The target was a thioesterase domain-containing protein from Fructilactobacillus lindneri.

Target sequence: MNLIDLFNIKTELLTPAKVILTMEIKSEHQQPYGLMHGGISCVLAETAASLGANQNLDSSKQVAVGLDIQTTHLRPMKLGQLNVTAIPVKIGQQVQTWQVKIFHHDRQISESNVNLFNQMI

Starting nanobody, numbered sequentially along the chain: QVQLQESGGGLVQAGGSLRLSCAASGTIISISWSGWYRQAPGKERELVASINKYGKTFYADSVKGRFTISRDNAKNTVYLQMNSLKPEDTAVYYCAVIRLRGGDNVEYTEYWGQGTQVTVSS

This is the structural model for those sequences.
Amino acid sequence: MNLIDLFNIKTELLTPAKVILTMEIKSEHQQPYGLMHGGISCVLAETAASLGANQNLDSSKQVAVGLDIQTTHLRPMKLGQLNVTAIPVKIGQQVQTWQVKIFHHDRQISESNVNLFNQMI
Amino acid sequence: QVQLQESGGGLVQAGGSLRLSCAASGTIISISWSGWYRQAPGKERELVASINKYGKTFYADSVKGRFTISRDNAKNTVYLQMNSLKPEDTAVYYCAVIRLRGGDNVEYTEYWGQGTQVTVSS
């Protein structure tokens, strides 16, 4: 079982220009004080950016791999559905930069910038 | 501008097959992604299948194993082969394409067709 299956992350849209994921936050995703663990936002941002980045690559020649991620936690989250939207900021020959925003309804939970390296294979 | 024309819809009995086509015309440019959406009465539009310029496909769970998306780059046409059709597949089917320019300032444009009706009778 991989992490995507474990968290039941669902892909709603997958294009080279936009990725939308959803995830239902349940008690097993919470840290000890009853709020969603902030690392969940990082997992979702990395996942969305990686999926989108690979839409811009020929998978027979390159794969996008994570280089770094910076996440700002804006609001607490307890339970319910997250909506994850990733858009590209830069699609370079060696590096791509994606911006990922995570919402619960109209409340923005986090914002991330994800850099990925287009690794030759 | 790019114009998209869907064709191939119609009435078919459950268990039957249809092949939808989406032909792109006008200023023909590099298409980065093509997709088929559907919208049944009273429901939200949903992505059914897509294919990017490298041939990578995506399918909604409800159609996996029954629908196949493909494209002919020489004709600027994307196809949706729909087999083992069910009454639940009844919807207006829309073609959409994305043209994307990468680099330091990413730009993209999304184009939509007007839709073609698919009706699957019991």

All structures and effects on binding described here were computed predictions, not measurements.

In the first round, model output for Y108G indicated severely impaired binding relative to the starting design. Tyr108, in the binder's CDR3, had rested against Ala17 in a target loop, whereas glycine made no lasting contact. Removing the ring probably uncovered this small nonpolar patch and may also have loosened CDR3.

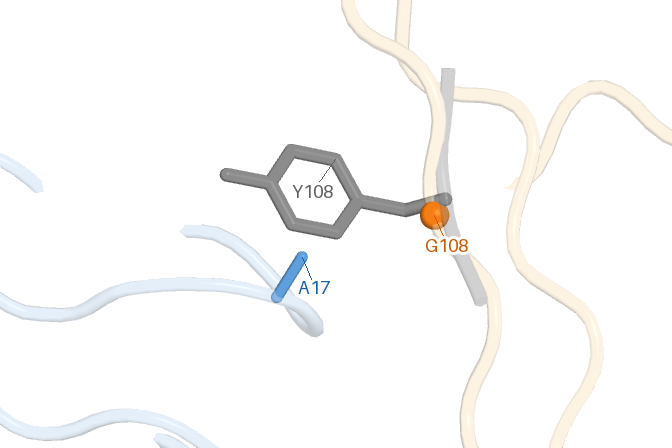
Y108G beside target Ala17, with the old side chain in gray, the new one in orange and target residues in blue. Dashes in these pictures mark polar contacts in a single prediction; only those that persist from model to model count as bonds in the text.

Variant D104L was predicted to behave as a much poorer binder than the starting design. Asp104 in CDR3 had formed a salt bridge with Lys90 on a target strand. Leucine, which carries no charge, only grazed the target's Val89 and Lys90, apparently offering little in place of the ion pair.

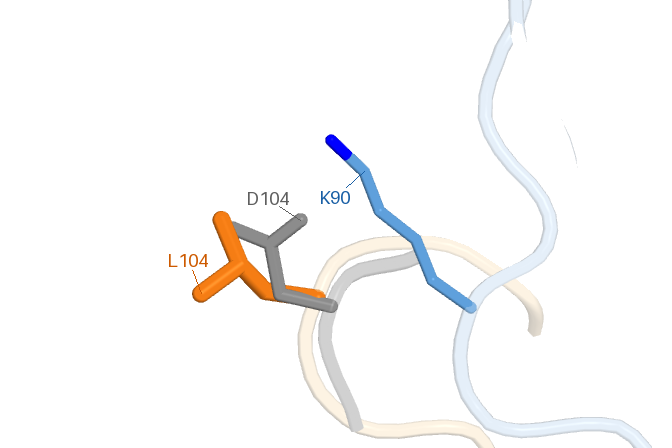
D104L beside target Lys90.

The Y108R substitution sharply compromised predicted affinity. The variant could not be placed reliably on the target, so its contacts were unknown. A flexible, positively charged side chain may have been a poor replacement for the ring that had covered the target's Ala17.

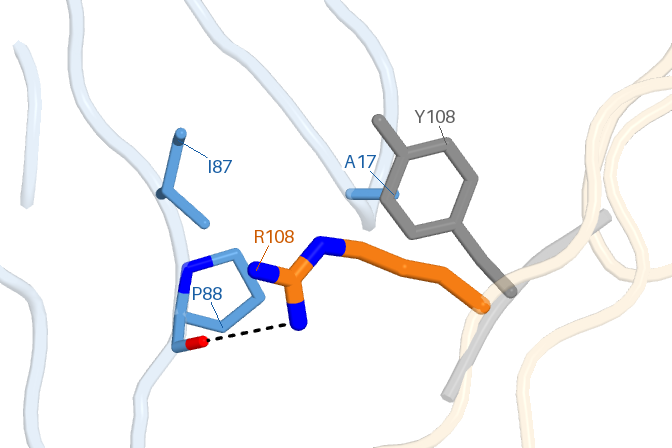
Y108R with target Ala17, Ile87 and Pro88.

The computed effect of D104F on binding was negative, though less so than that of D104L. Phenylalanine lay against the target's Lys90, where an aromatic face can cover the hydrocarbon part of the side chain. This contact seemed to compensate only partly for the lost salt bridge.

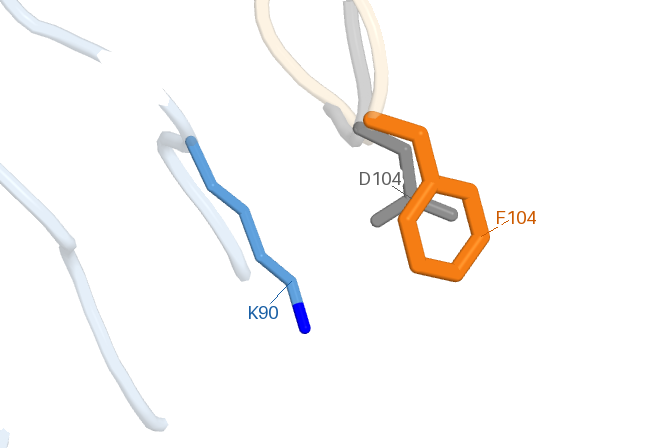
D104F next to target Lys90.

Model output for L100F pointed to greatly impaired binding. Leu100 in CDR3 had bridged the target's Pro16, Ala17 and Ile91, a nonpolar patch well suited to an aliphatic side chain. No dependable arrangement emerged with phenylalanine, perhaps because its larger, rigid ring did not fit there.

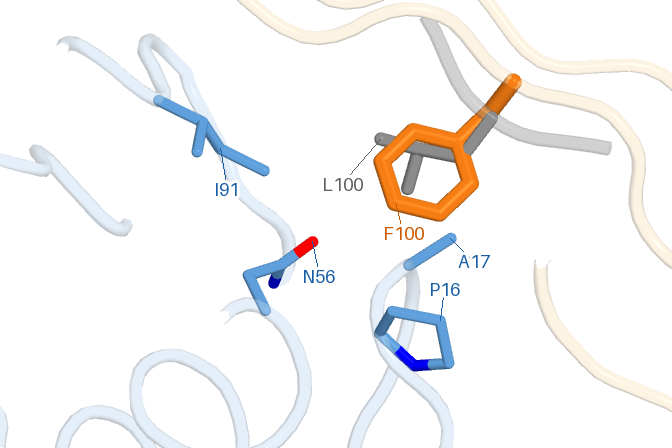
L100F with target Pro16, Ala17, Asn56 and Ile91.

Variant I98L behaved as an improved binder in the prediction and became the running best. Both side chains at this CDR3 position lay against the target's Thr15, but the binder's Phe58, in CDR2, now also reached target Leu14. Moving the branch point away from the backbone may have let the binder settle more closely while keeping the position nonpolar.

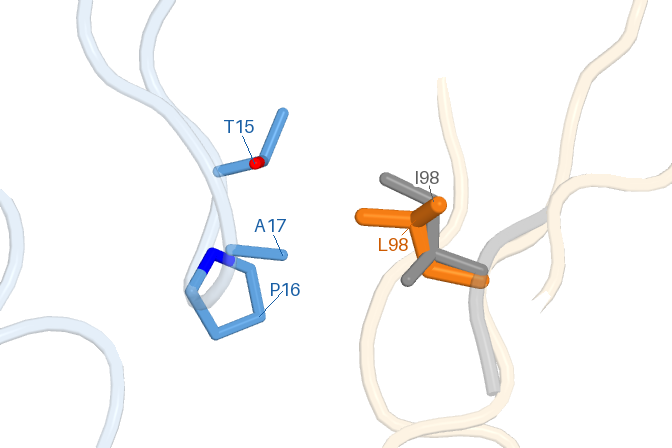
I98L with target Thr15, Pro16 and Ala17.

The L98Q substitution, made on this new design, strongly reduced predicted affinity. Glutamine stayed against the target's Thr15 and even formed a hydrogen bond with it, but binder Phe58 lost its contact with target Leu14. The new bond probably did not repay the cost of drawing a polar amide out of water.

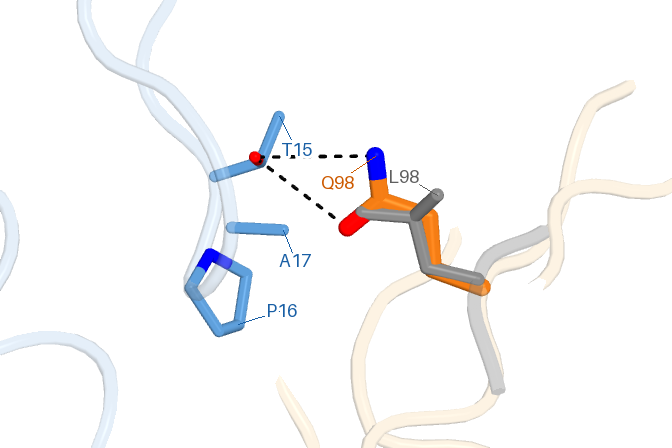
L98Q with target Thr15, Pro16 and Ala17.

The modelled effect of G102P on binding was positive, and it joined I98L in the running best. Gly102 in CDR3 had only brushed the target's Ile91, whereas the proline ring sat against it. Proline may also have stiffened the loop beside binder Gly103, which shared a backbone hydrogen bond with the same isoleucine.

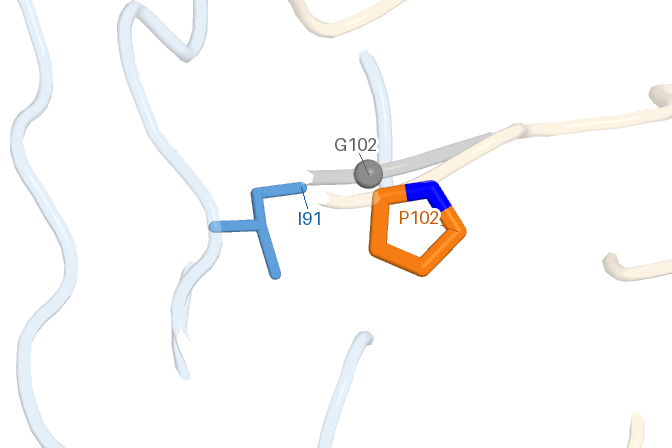
G102P beside target Ile91.

Model output for S32G showed heavily impaired binding. Ser32 in CDR1 had made only glancing contact with the target's Pro16, and glycine made none that persisted. Elsewhere, binder Asn52 lost its hydrogen bond to target Gln55, and binder Tyr54 and Leu98 parted from target Asn56 and Pro16, respectively. Although binder Tyr108 gained contacts with those last two residues, the rearrangement suggested that serine had helped to hold the loops in position.

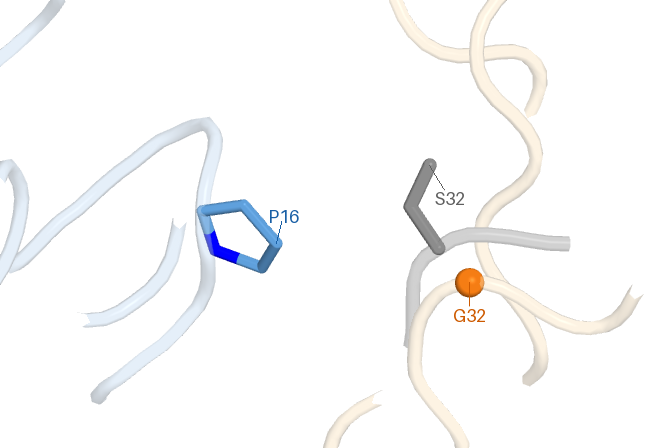
S32G near target Pro16.

The variant combining L98N, L100W and D104S was predicted to be a severely compromised binder. It had no trustworthy placement on the target. In the running best, Leu98 met target Pro16, Leu100 occupied the adjoining nonpolar patch, and Asp104 paired with target Lys90. Added polarity, added bulk and lost charge each echoed an earlier setback, but their shares could not be separated.

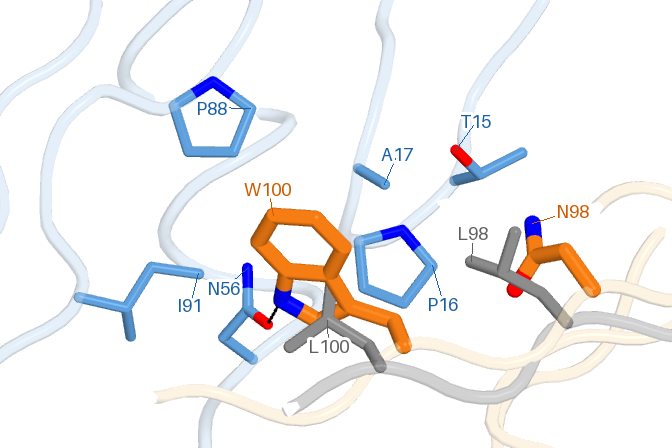
L98N and L100W with nearby target residues, including Pro16, Ala17 and Ile91.

The L98P substitution greatly lowered predicted affinity. Leucine had lain against the target's Pro16, while the proline variant gave no clear binding geometry. Although nonpolar, proline has a shorter reach and lacks a backbone amide hydrogen, so it may have distorted the base of CDR3.

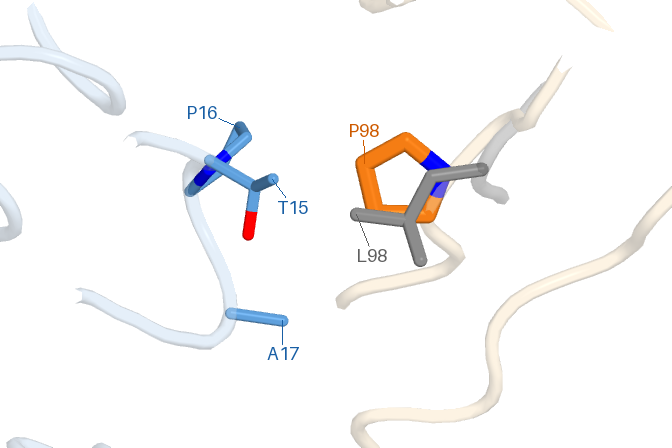
L98P with target Thr15, Pro16 and Ala17.

The computed effect of W33T, F58T and D104G together was strongly negative. Trp33 in CDR1 had covered the target's Thr15 and Pro16 and hydrogen-bonded to the Leu14 backbone, while binder Phe58 had covered target Thr11 and Leu14. Losing both rings along with the salt bridge to target Lys90 left the binder's position uncertain, and no single substitution could be blamed.

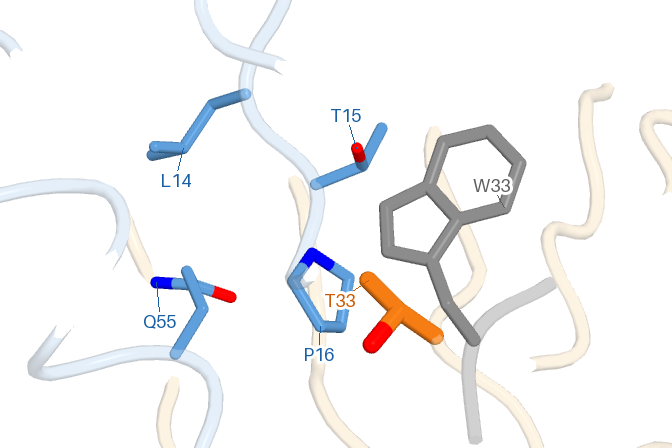
W33T with target Leu14, Thr15, Pro16 and Gln55.

Model output for S32G, L100A and P102A together indicated greatly impaired binding, again without a reliable placement. The alanines shrank the side chains that had met the target's Pro16, Ala17 and Ile91, plausibly leaving that patch underfilled. However, S32G had been very damaging alone, so their own cost remained unknown.

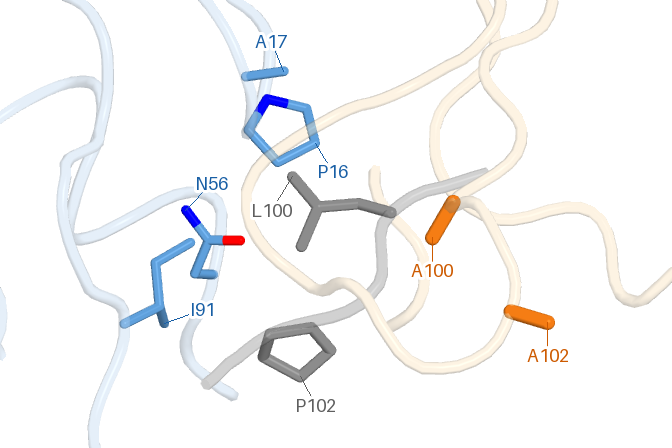
L100A and P102A with target Pro16, Ala17, Asn56 and Ile91.

The variant carrying I28T, N52T and F58Y was predicted to be an improved binder, and all three substitutions entered the running best. Position 28 in CDR1 had no stable target contact before or after. In CDR2, Thr52 leaned against the target's Gln55 where asparagine had hydrogen-bonded to it, and Tyr58 kept the aromatic contacts with target Thr11 and Leu14.

Binder Trp33 switched its hydrogen bond from the target's Leu14 backbone to Gln55, framework Leu47 gained contact with Leu14, and binder Leu98 left target Pro16. The gain may have come from this repacking, but it could not be assigned to any one substitution.

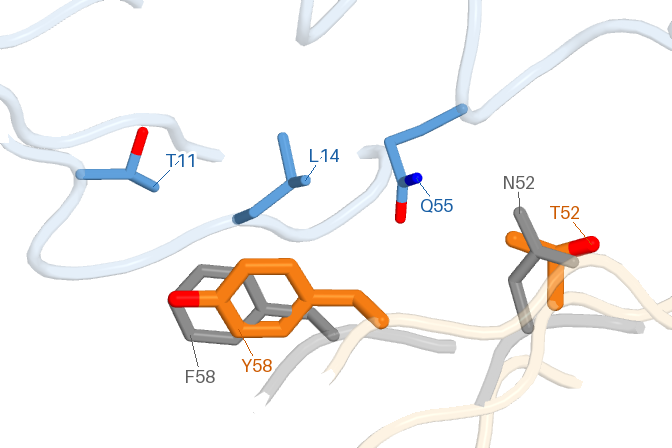
N52T and F58Y with target Thr11, Leu14 and Gln55.

Together, the P102R, D104G and Y108D substitutions compromised predicted affinity. Arg102 kept the contact with the target's Ile91 and added a hydrogen bond to its Gly92 backbone, while Asp108 still met target Ala17. Gly104 only skimmed target Val89 and Lys90, and binder Leu98 shifted from target Ala17 to Pro16. The lost salt bridge was a plausible cause, although the contacts did not explain why the decline was milder than with Y108G or D104L alone.

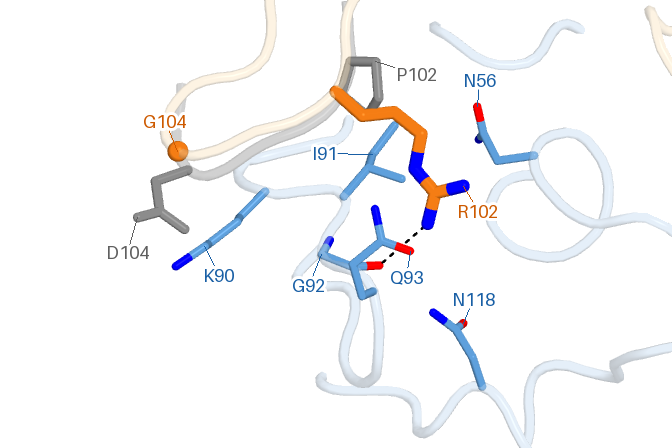
P102R and D104G with nearby target residues, including Lys90, Ile91 and Gly92.

The modelled effect of Y58I on binding was strongly negative. Isoleucine retained the target's Leu14 but lost Thr11. Binder Trp33 and Thr52 also lost their interactions with target Gln55, and binder Leu47 parted from target Leu14. Hydrophobicity alone thus seemed insufficient, and the broad ring had probably supported the neighboring contacts.

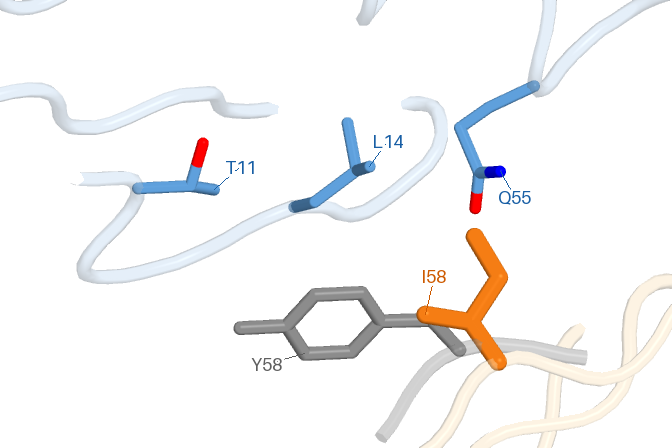
Y58I with target Thr11, Leu14 and Gln55.

Model output for Y58N indicated severely impaired binding. The small, polar asparagine lost the target's Thr11 and made only faint contact with Leu14 and Gln55. The hydrogen bond from binder Trp33 to Gln55 disappeared, as did the framework contacts of Tyr37 with target Leu13 and of Leu47 with target Leu14. New CDR3 contacts with target Pro16 and Ile91 did not compensate, again suggesting that position 58 needed a ring.

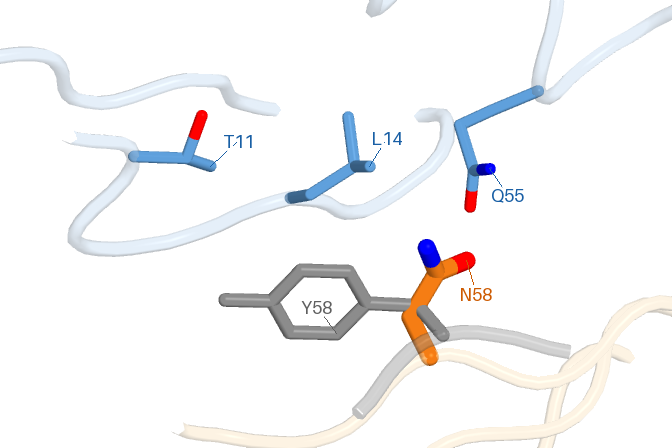
Y58N with target Thr11, Leu14 and Gln55.

Variant S50T was predicted to behave as a far poorer binder. Ser50 in CDR2 had lightly touched the target's Leu14, and threonine lightly touched both Leu14 and Gln55. Binder Leu47, however, lost target Leu13 and Leu14, and binder Leu98 moved from target Ala17 to Thr15. The extra methyl group may have pushed the framework away, a cost not offset by new contacts from binder Tyr58 to target Thr11 and from binder Tyr108 to target Pro16.

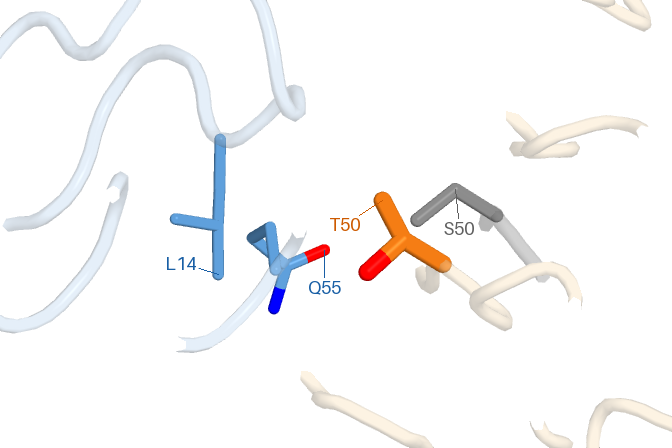
S50T with target Leu14 and Gln55.

The best design overall carried I28T, N52T, F58Y, I98L and G102P. It was predicted to bind far better than the starting nanobody, with a confidently modelled interface.

Final sequence: QVQLQESGGGLVQAGGSLRLSCAASGTTISISWSGWYRQAPGKERELVASITKYGKTYYADSVKGRFTISRDNAKNTVYLQMNSLKPEDTAVYYCAVLRLRPGDNVEYTEYWGQGTQVTVSS

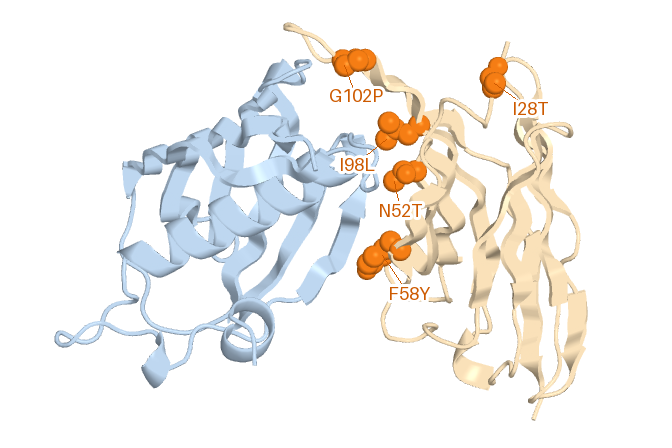
The whole final complex, with the target in pale blue, the binder in pale orange and the side chains that differ from the start as orange spheres.

Taken together, the predictions favored a binder that covered the target's segment from Thr11 to Ala17 with closely fitted, largely nonpolar side chains. This meant an aromatic ring at binder position 58 over Thr11 and Leu14, leucines at 98 and 100 around Pro16 and Ala17, and Tyr108 against Ala17. On the target's strand from Pro88 to Ile91, they favored Pro102 against Ile91 and the negatively charged Asp104 opposite Lys90.

The best design also relied on binder contacts that were never tested in isolation. Trp33 covered target Thr15 and Pro16 and, with Thr52, engaged Gln55; Tyr37 and Leu47 met target Leu13; and Tyr54 lay along target Asn56 to Asp58. Gly103 hydrogen-bonded to the backbone of target Ile91, with Val106 resting on the same strand.

The predictions disfavored removing the charge at binder position 104 or the ring at 58, placing a polar residue or proline at 98, enlarging Leu100, and putting glycine or arginine at 108. They also favored keeping Ser32 and Ser50, whose light contacts understated their computed importance. An added hydrogen bond did not, by itself, signal better predicted binding when the surrounding fit was lost.